Biochemist: The target is the bacterial addiction module toxin RelE: MKRMQTVAETPTFARQVEKLLDEESKQELIEFLAENPLAGDEIPETGGVRKLRFAVPGRGKRGGARVIYYYLDDEIPLYALLIYPKNAKTDLTSDEKKAVRKLVRQLKEERKARK

The starting nanobody, numbered sequentially along its chain, is: EVQLLESGGGLVQAGDSLRLSCAASGRTSSIYAMGWFRQAPGKEREFVAAIIVSTDDTYYADSVKGRFTISRDNAKNTVYLQMNSLKPEDTAIYYCAADTGPDLLIFLDPEAYKYWGQGTQVTVSS

Predicted starting complex, target first:
């Protein structure tokens, strides 16, 4: 049995995912991230935040979701930050990147202080 | 409790400027962030701009960046939205919102804001 990464959800992600995915699909997403923390592409200028496309069963054609998450290593959880329908937006805005950079800096500082 | 009162809406022509105000009253020392949202007929309420009270860090939707400026008057518990180069697409009811929680992604989700004003109409004609 392979080791799975702990996944934590931000309050924003938790509200968004409840609107977009049923419980089975949410479980599939969480398990996928836990098993594959590096699968998403890094978003430039975010300090290591990644984007992943997740197919949503039963949605029309190309009805996927974009998942935004942060993974550093096994000393802190993988943080699921945002999820939104792919057709709603293509990329984070510059100010959304600014907000997630601030969160990432806090997480890195908290991890560093534990050493 | 926090109460929010917007003012400054109206009818203007494309290319004009308009300044919205949002005065906060009540337990204002607990406010973490204030922001502006807007809702056009038939659309969902969307983020416009936000400011973090303690740091004055500001955040904007891409559709308004460079045209709108959010600012705060420390002494009056008032937030302003200066709207320049207005377009017909900016026509909406503009809502002021405030939150007391330390969620750094607050400006991305209107459901995270606890307090809301009643809204002020902005109409931009061509």
């Amino acid at each position: 049995m392979k080791r799975m990464q702990t996944v934590a959800e931000t309050p924003t992600f938790a509200r968004q995912v409840e609107k977009l995915l049923d419980e089975e699909s949410k479980q599939e997403l969480i398990e996928f991230l836990a098993e594959n923390p590096l699968a998403g592409d890094e978003i430039p200028e975010t300090g290591g935040v990644r984007k992943l496309r997740f197919a949503v069963p039963g949605r029309g054609k190309r009805g996927g979701a974009r998942v935004i998450y942060y993974y550093l290593d096994d000393e802190i959880p993988l943080y699921a930050l945002l999820i939104y329908p792919k057709n709603a937006k293509t990329d984070l805005t510059s100010d959304e990147k600014k907000a997630v950079r601030k969160l990432v800096r806090q997480l890195k500082e908290e991890r560093k202080a534990r050493k | 409790e926090v109460q929010l009162l917007e003012s400054g809406g109206g009818l203007v022509q494309a290319g004009d400027s308009l300044r919205l105000s949002c005065a906060a009253s009540g337990r204002t020392s607990s406010i973490y962030a204030m922001g502006w949202f807007r809702q056009a007929p038939g659309k969902e309420r969307e983020f416009v701009a936000a400011i973090i009270v303690s740091t004055d860090d500001t955040y904007y939707a891409d559709s308004v960046k460079g045209r709108f400026t959010i600012s705060r008057d420390n002494a009056k518990n008032t937030v302003y939205l200066q709207m320049n180069s207005l377009k017909p697409e900016d026509t909406a009811i503009y809502y002021c919102a405030a939150d007391t929680g330390p969620d750094l992604l607050i400006f991305l989700d209107p459901e995270a804001y606890k307090y809301w004003g009643q809204g002020t109409q902005v109409t931009v004609s061509s």

All effects on binding are estimated from computed structures, and none has been tested experimentally.

The first step is L108F, in the binder's CDR3, where leucine rests against target E96. What happens?

Structural biologist: It is predicted to improve binding and becomes the parent. F108 keeps E96 and also reaches target A99, so the larger ring probably covers more of that helix.

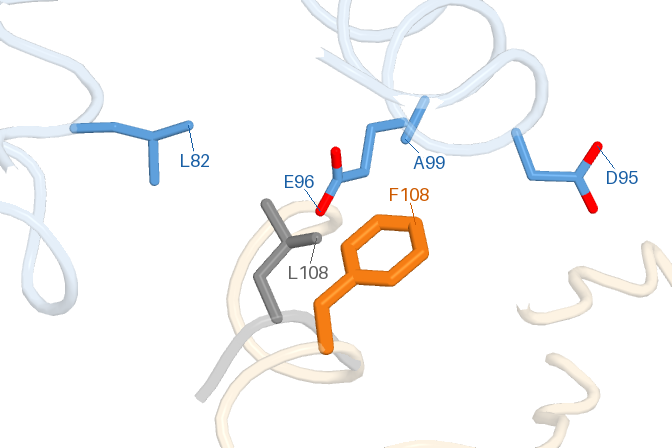
L108F near target L82, D95, E96 and A99, with the old side chain gray, the new one orange and the target blue. Only one of the repeated predictions is pictured each time, with dashes for its possible hydrogen bonds; the text follows the consensus of the predictions, so the two can differ.

Biochemist: Next is Y59E+L105M+F108M. In CDR2, Y59 lies against target D95, K98 and A99. In CDR3, L105 touches target L81 and L103, and F108 touches E96 and A99.

Structural biologist: The variant is far less likely to bind, by the model, so the parent stays. It has no reliable placement on the target. Losing aromatic surface and putting a carboxylate near target D95 could both contribute.

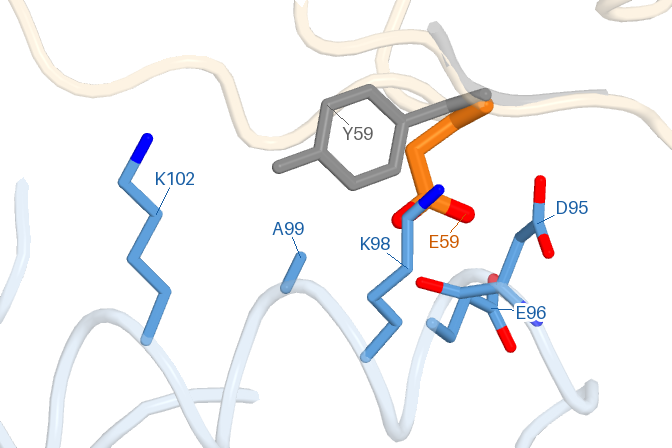
Y59E overlaid on the parent's pose, near target D95, K98 and A99.

Biochemist: What about G101I, at a CDR3 glycine with no consistent target contact?

Structural biologist: The modelled interaction gets stronger, and the mutation is kept. I101 makes no lasting contact either, but binder D103 now touches target P11 and hydrogen-bonds to the T12 backbone. Replacing a flexible glycine may steady the loop.

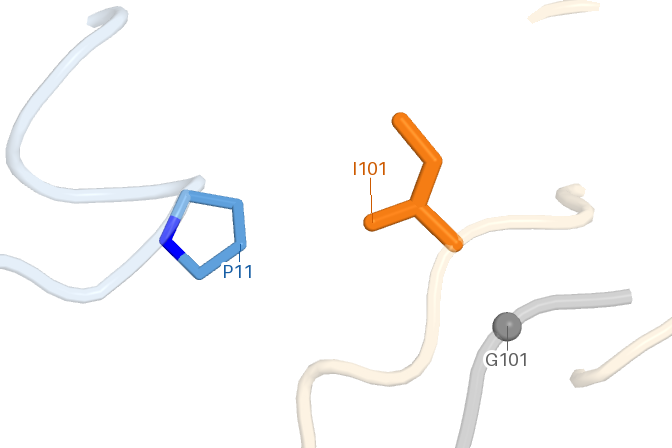
G101I near target P11.

Biochemist: And Y59L alone, replacing the ring against target D95, K98 and A99?

Structural biologist: It is predicted to impair binding severely and is dropped. No dependable binding arrangement emerges. Hydrophobicity alone seems insufficient here, perhaps because leucine cannot match tyrosine's broad, flat face on the helix.

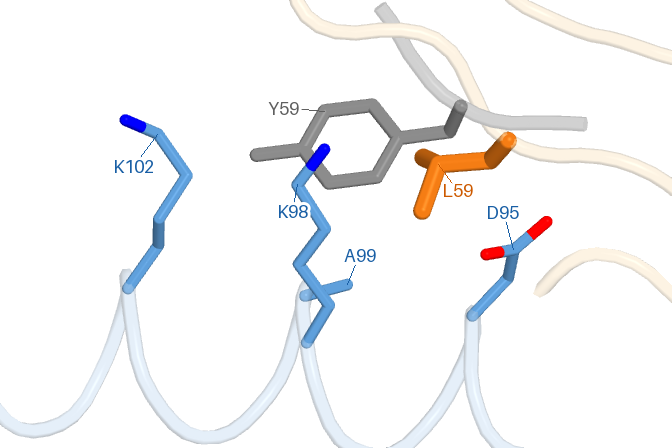
Y59L beside target D95, K98, A99 and K102.

Biochemist: Now D57K+L105R+D109N. Binder D57, in CDR2, forms a salt bridge with target K102, L105 touches target L81, L82 and L103, and D109 grazes Q16.

Structural biologist: The modelled interaction gets much weaker, with no settled pose, and the parent stands. Lysine could repel target K102, and arginine would bring charge among leucines, but their effects cannot be separated.

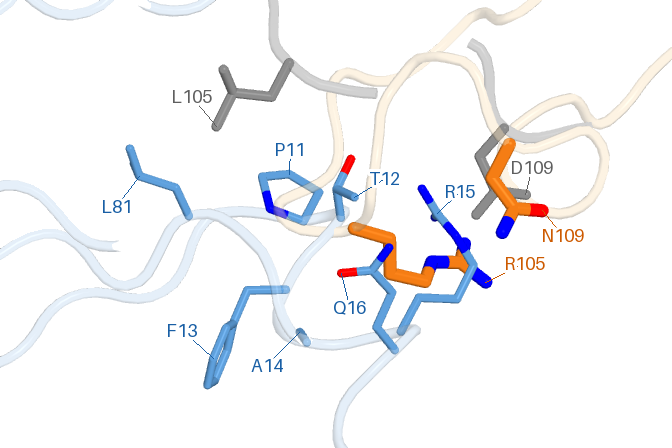
L105R+D109N overlaid on the parent's pose, near target T12, R15, Q16 and L81.

Biochemist: How does D103V+I106T+A112V fare in CDR3? D103 touches target P11 and hydrogen-bonds to T12, including its backbone. I106 and A112 only brush target T12 and R15, respectively.

Structural biologist: Binding becomes far less likely, by the model, so these are discarded. The binder's position is uncertain. Valine cannot make aspartate's side-chain hydrogen bonds, which is one plausible cause.

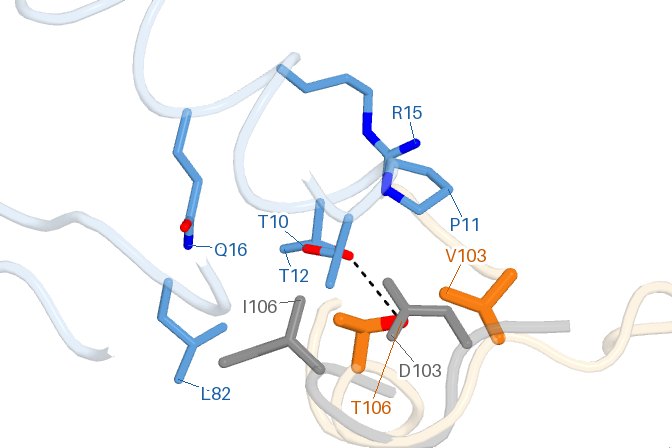
D103V+I106T near target P11, T12 and R15.

Biochemist: Then D57L+Y59N+D103S. D57 pairs with target K102, Y59 lies along the same helix, and D103 holds target P11 and T12.

Structural biologist: This is predicted to impair binding greatly, leaving the parent unchanged. No convincing complex forms, possibly because a charge pair, aromatic packing and hydrogen bonding are disturbed together.

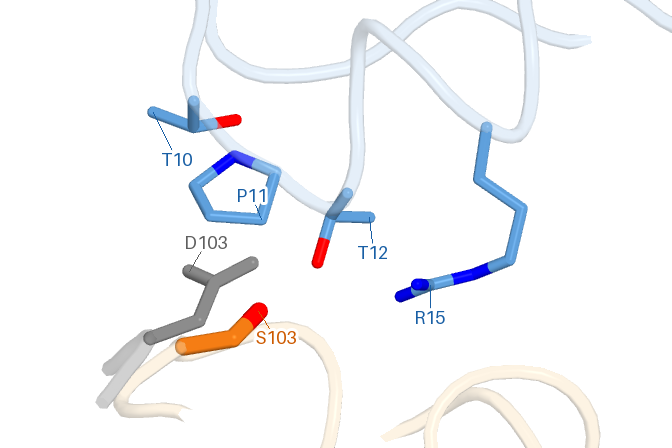
D103S overlaid on the parent's pose, near target T10, P11, T12 and R15.

Biochemist: What of T55D+I106G+E111D? T55, in CDR2, has no regular contact, I106 skims target T12, and E111 leans on target K19 in a salt bridge.

Structural biologist: The modelled interaction gets much stronger, making this the parent. D55 pairs with target K102, the G106 backbone hydrogen-bonds to T12, and D111 keeps the K19 bridge. Binder D57 also gains a bridge to target K98. Both charge matching and glycine's backbone freedom may help, though this step isolates neither.

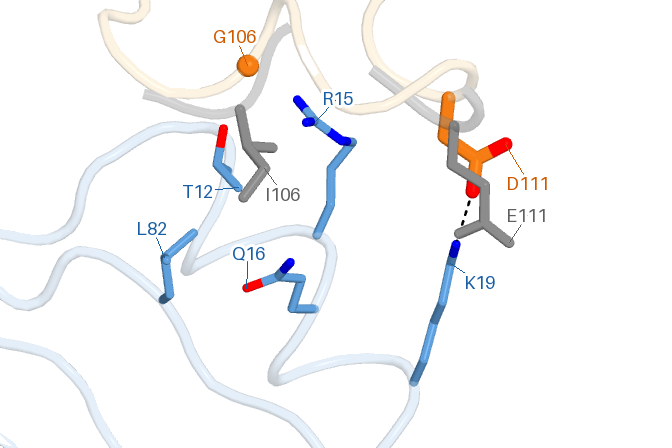
I106G+E111D near target T12, R15, Q16 and K19.

Biochemist: Next comes L104V, at a CDR3 leucine touching target L103.

Structural biologist: The variant is more likely to bind, by the model, and carries forward. V104 meets target A99, V100 and L103. Binder L105 gains target E96 but loses L81 and A99, and G106 loses its hydrogen bond. The shorter side chain may sit more snugly against the helix, outweighing those losses.

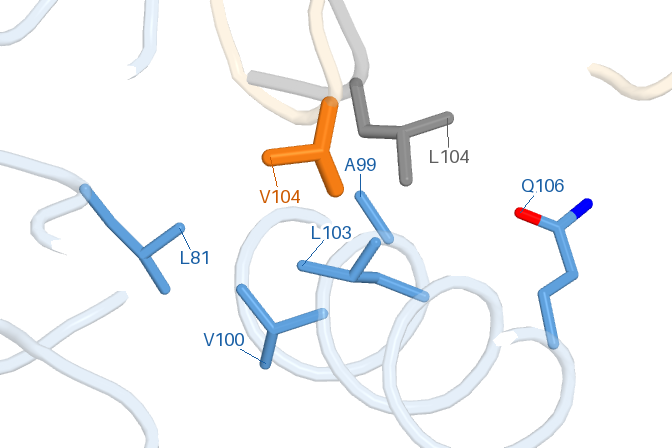
L104V beside target A99, V100 and L103.

Biochemist: And T28I, in CDR1, where threonine has no stable target contact?

Structural biologist: Predicted binding is essentially unchanged, so T28 stays. Isoleucine finds no partner either.

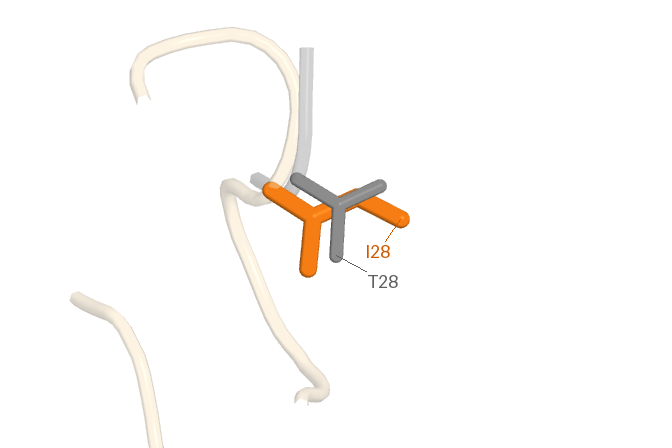
T28I, with no target residue close enough to draw.

Biochemist: What does D55N do, at the aspartate paired with target K102?

Structural biologist: It makes little difference in the model, and the parent keeps D55. That salt bridge disappears, as does the one from binder D57 to target K98, while D111 gains contact with target R15. Those bridges therefore seem dispensable.

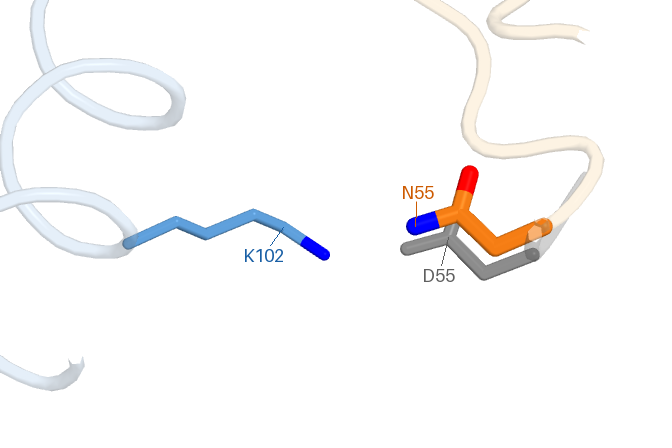
D55N beside target K102.

Biochemist: Now I101V+D103E+L105H. In this parent, I101 touches target P11, D103 engages P11 and T12, and L105 contacts target L82, E96 and V100.

Structural biologist: The variant is about as likely to bind, by the model, and is not adopted. V101 keeps P11, while E103 preserves the P11 and T12 interactions and adds a hydrogen bond to target T10. H105 sits against target T10, L81, L82 and L103, hydrogen-bonding to T10 and the L81 backbone. Satisfying its polar atoms may let histidine stand in for leucine.

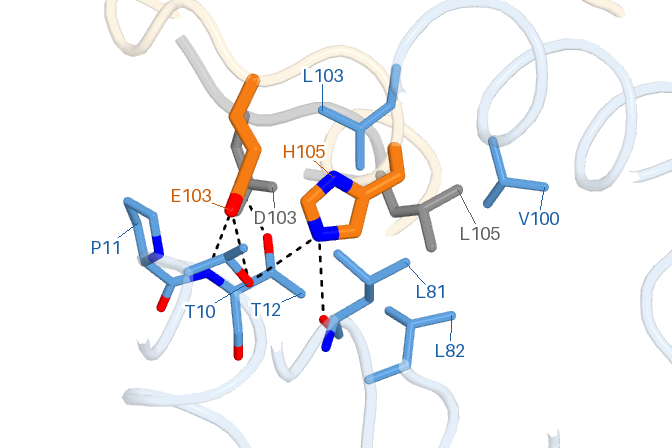
D103E+L105H near target T10, T12, L81, L82 and L103.

Biochemist: How about D56G+F107V? D56, in CDR2, lacks a consistent contact, and F107, in CDR3, just grazes target A99.

Structural biologist: Together they are predicted to improve binding, and both are kept. Neither new residue holds the target. Elsewhere, binder D62, V104 and L105 gain contact with target T93, K102 and T12, respectively, while other contacts go, including D57's bridge to target K98. The loops may resettle, but the contacts offer no clear explanation.

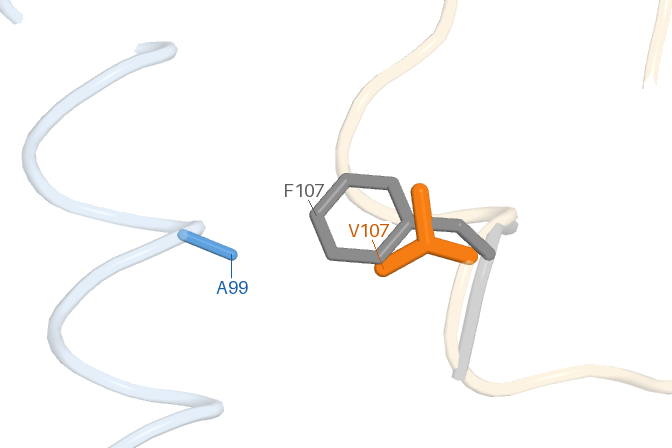
F107V near target A99.

Biochemist: D111E restores the starting glutamate where aspartate pairs with target K19. What follows?

Structural biologist: The modelled interaction holds about level, so D111 remains. Glutamate keeps the bridge and adds packing against K19, suggesting that either acid serves.

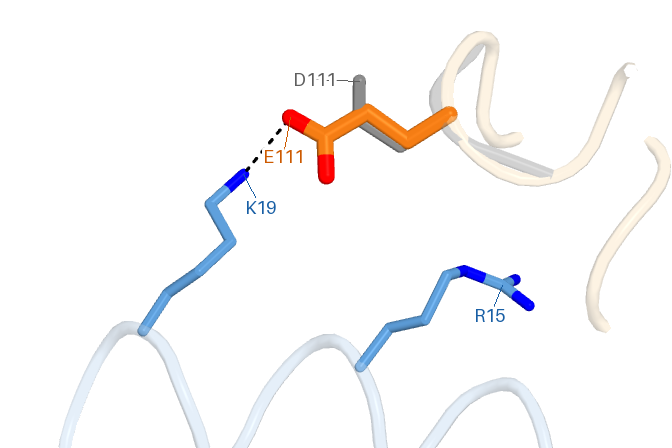
D111E near target R15 and K19.

Biochemist: And L105D? That leucine now nestles among target T12, L81, L82, A99, V100 and L103.

Structural biologist: It is predicted to impair binding sharply, and leucine stays. D105 retains T12 and L82 and hydrogen-bonds to target Q16, but loses the rest. A short, charged side chain probably pays heavily for shedding water in this largely hydrophobic pocket.

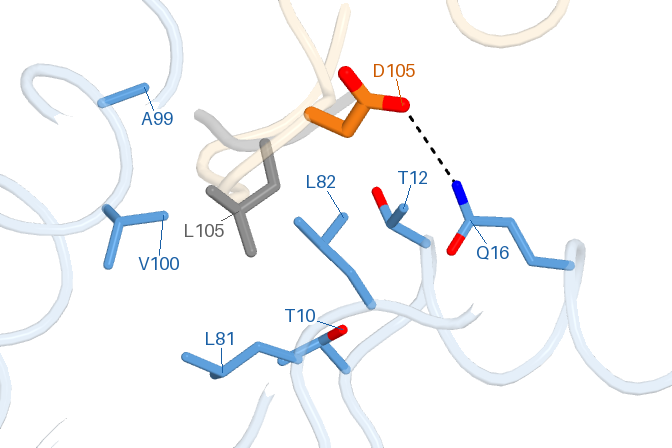
L105D among target T12, Q16, L81, L82, A99 and V100.

Biochemist: Next is I31T+V53W+I101V. I31 in CDR1 and V53 in CDR2 have no persistent contacts, while I101 touches target P11.

Structural biologist: Predicted binding hardly moves, and the parent is retained. T31 and W53 do not engage the target, and valine appears sufficient to keep the P11 contact.

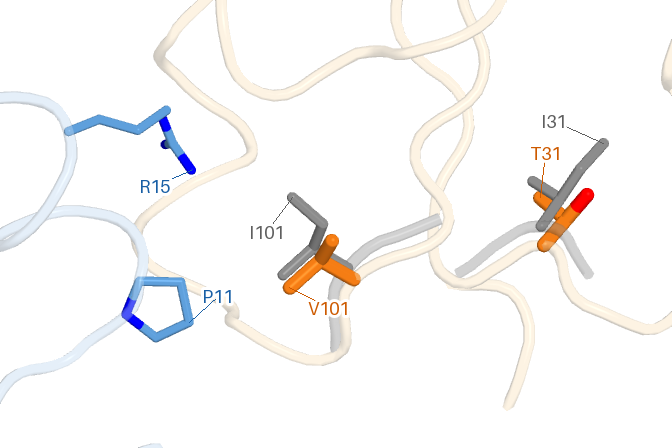
I31T+I101V, shown with target P11 and R15.

Biochemist: What about K114A, at a CDR3 lysine with no regular target partner?

Structural biologist: The model shows no real change, so K114 stays. Alanine also remains out of contact.

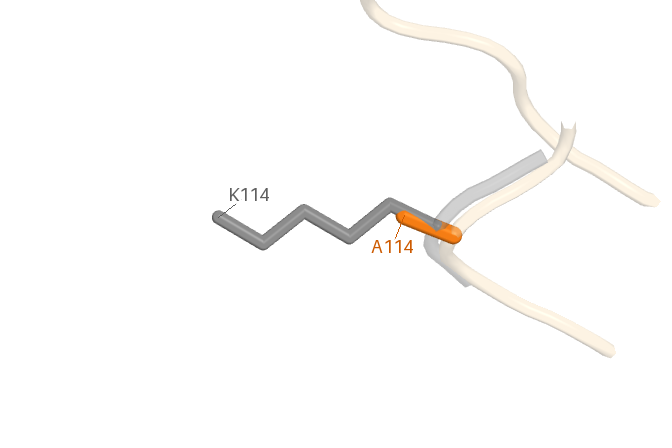
K114A, with no target residue near enough to show.

Biochemist: Then D103T+L105Y+F108W. D103 holds target P11 and T12, L105 fills the hydrophobic pocket, and F108 covers target D95, E96 and A99.

Structural biologist: This variant is far less likely to bind, by the model, and is set aside. It cannot be placed reliably. The larger rings may crowd the interface, or threonine may fail to reproduce aspartate's hydrogen bonds.

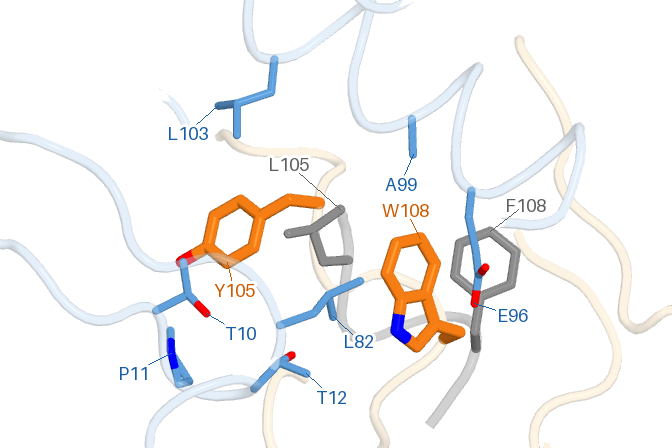
L105Y+F108W near target T12, L82, E96, A99 and L103.

Biochemist: Which design comes out best overall?

Structural biologist: The one carrying T55D+D56G+G101I+L104V+I106G+F107V+L108F+E111D. By the model, it is far more likely to bind than the starting nanobody, and its interface is confidently predicted. Its sequence is: EVQLLESGGGLVQAGDSLRLSCAASGRTSSIYAMGWFRQAPGKEREFVAAIIVSDGDTYYADSVKGRFTISRDNAKNTVYLQMNSLKPEDTAIYYCAADTIPDVLGVFDPDAYKYWGQGTQVTVSS

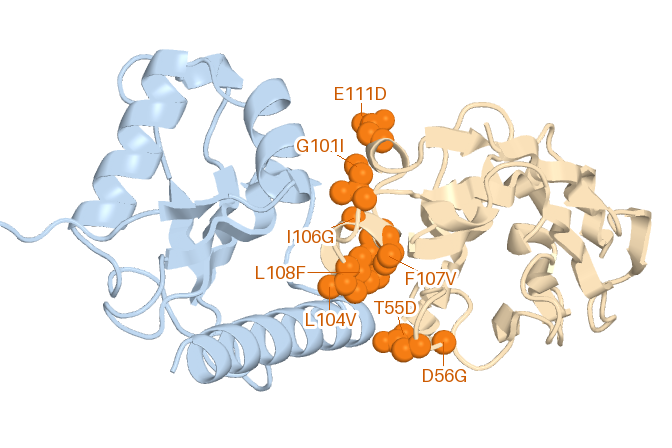
The whole final complex, with the target pale blue, the binder pale orange and side chains that differ from the start as orange spheres.

Biochemist: So what does this target want from a binder?

Structural biologist: The predictions favor aromatic rings at binder Y59 and F108, against the target helix around D95 and A99. They also favor compact V104 on that helix, and L105 in the pocket between it and target L81 and L82. At binder 103 they favor an acid that hydrogen-bonds to target T12, with isoleucine or valine at 101 beside P11. The backbone of binder G106 also bonds to T12 in the final complex, though its contribution is never isolated.

Around this core, binder acids meet target bases: D55 and D57 with K102, D109 with R15, and D111 with K19. The charge at 55 appears optional, and 111 accepts either acid. The backbones of binder T58 and Y60 bond to target K98 and D95, respectively, and framework K65 pairs with D95.

The clearest things to avoid are trading the ring at 59 for leucine and putting aspartate at 105. Removing the acid at 57 or 103 also looks risky in the predictions, although that evidence comes only from combined mutations.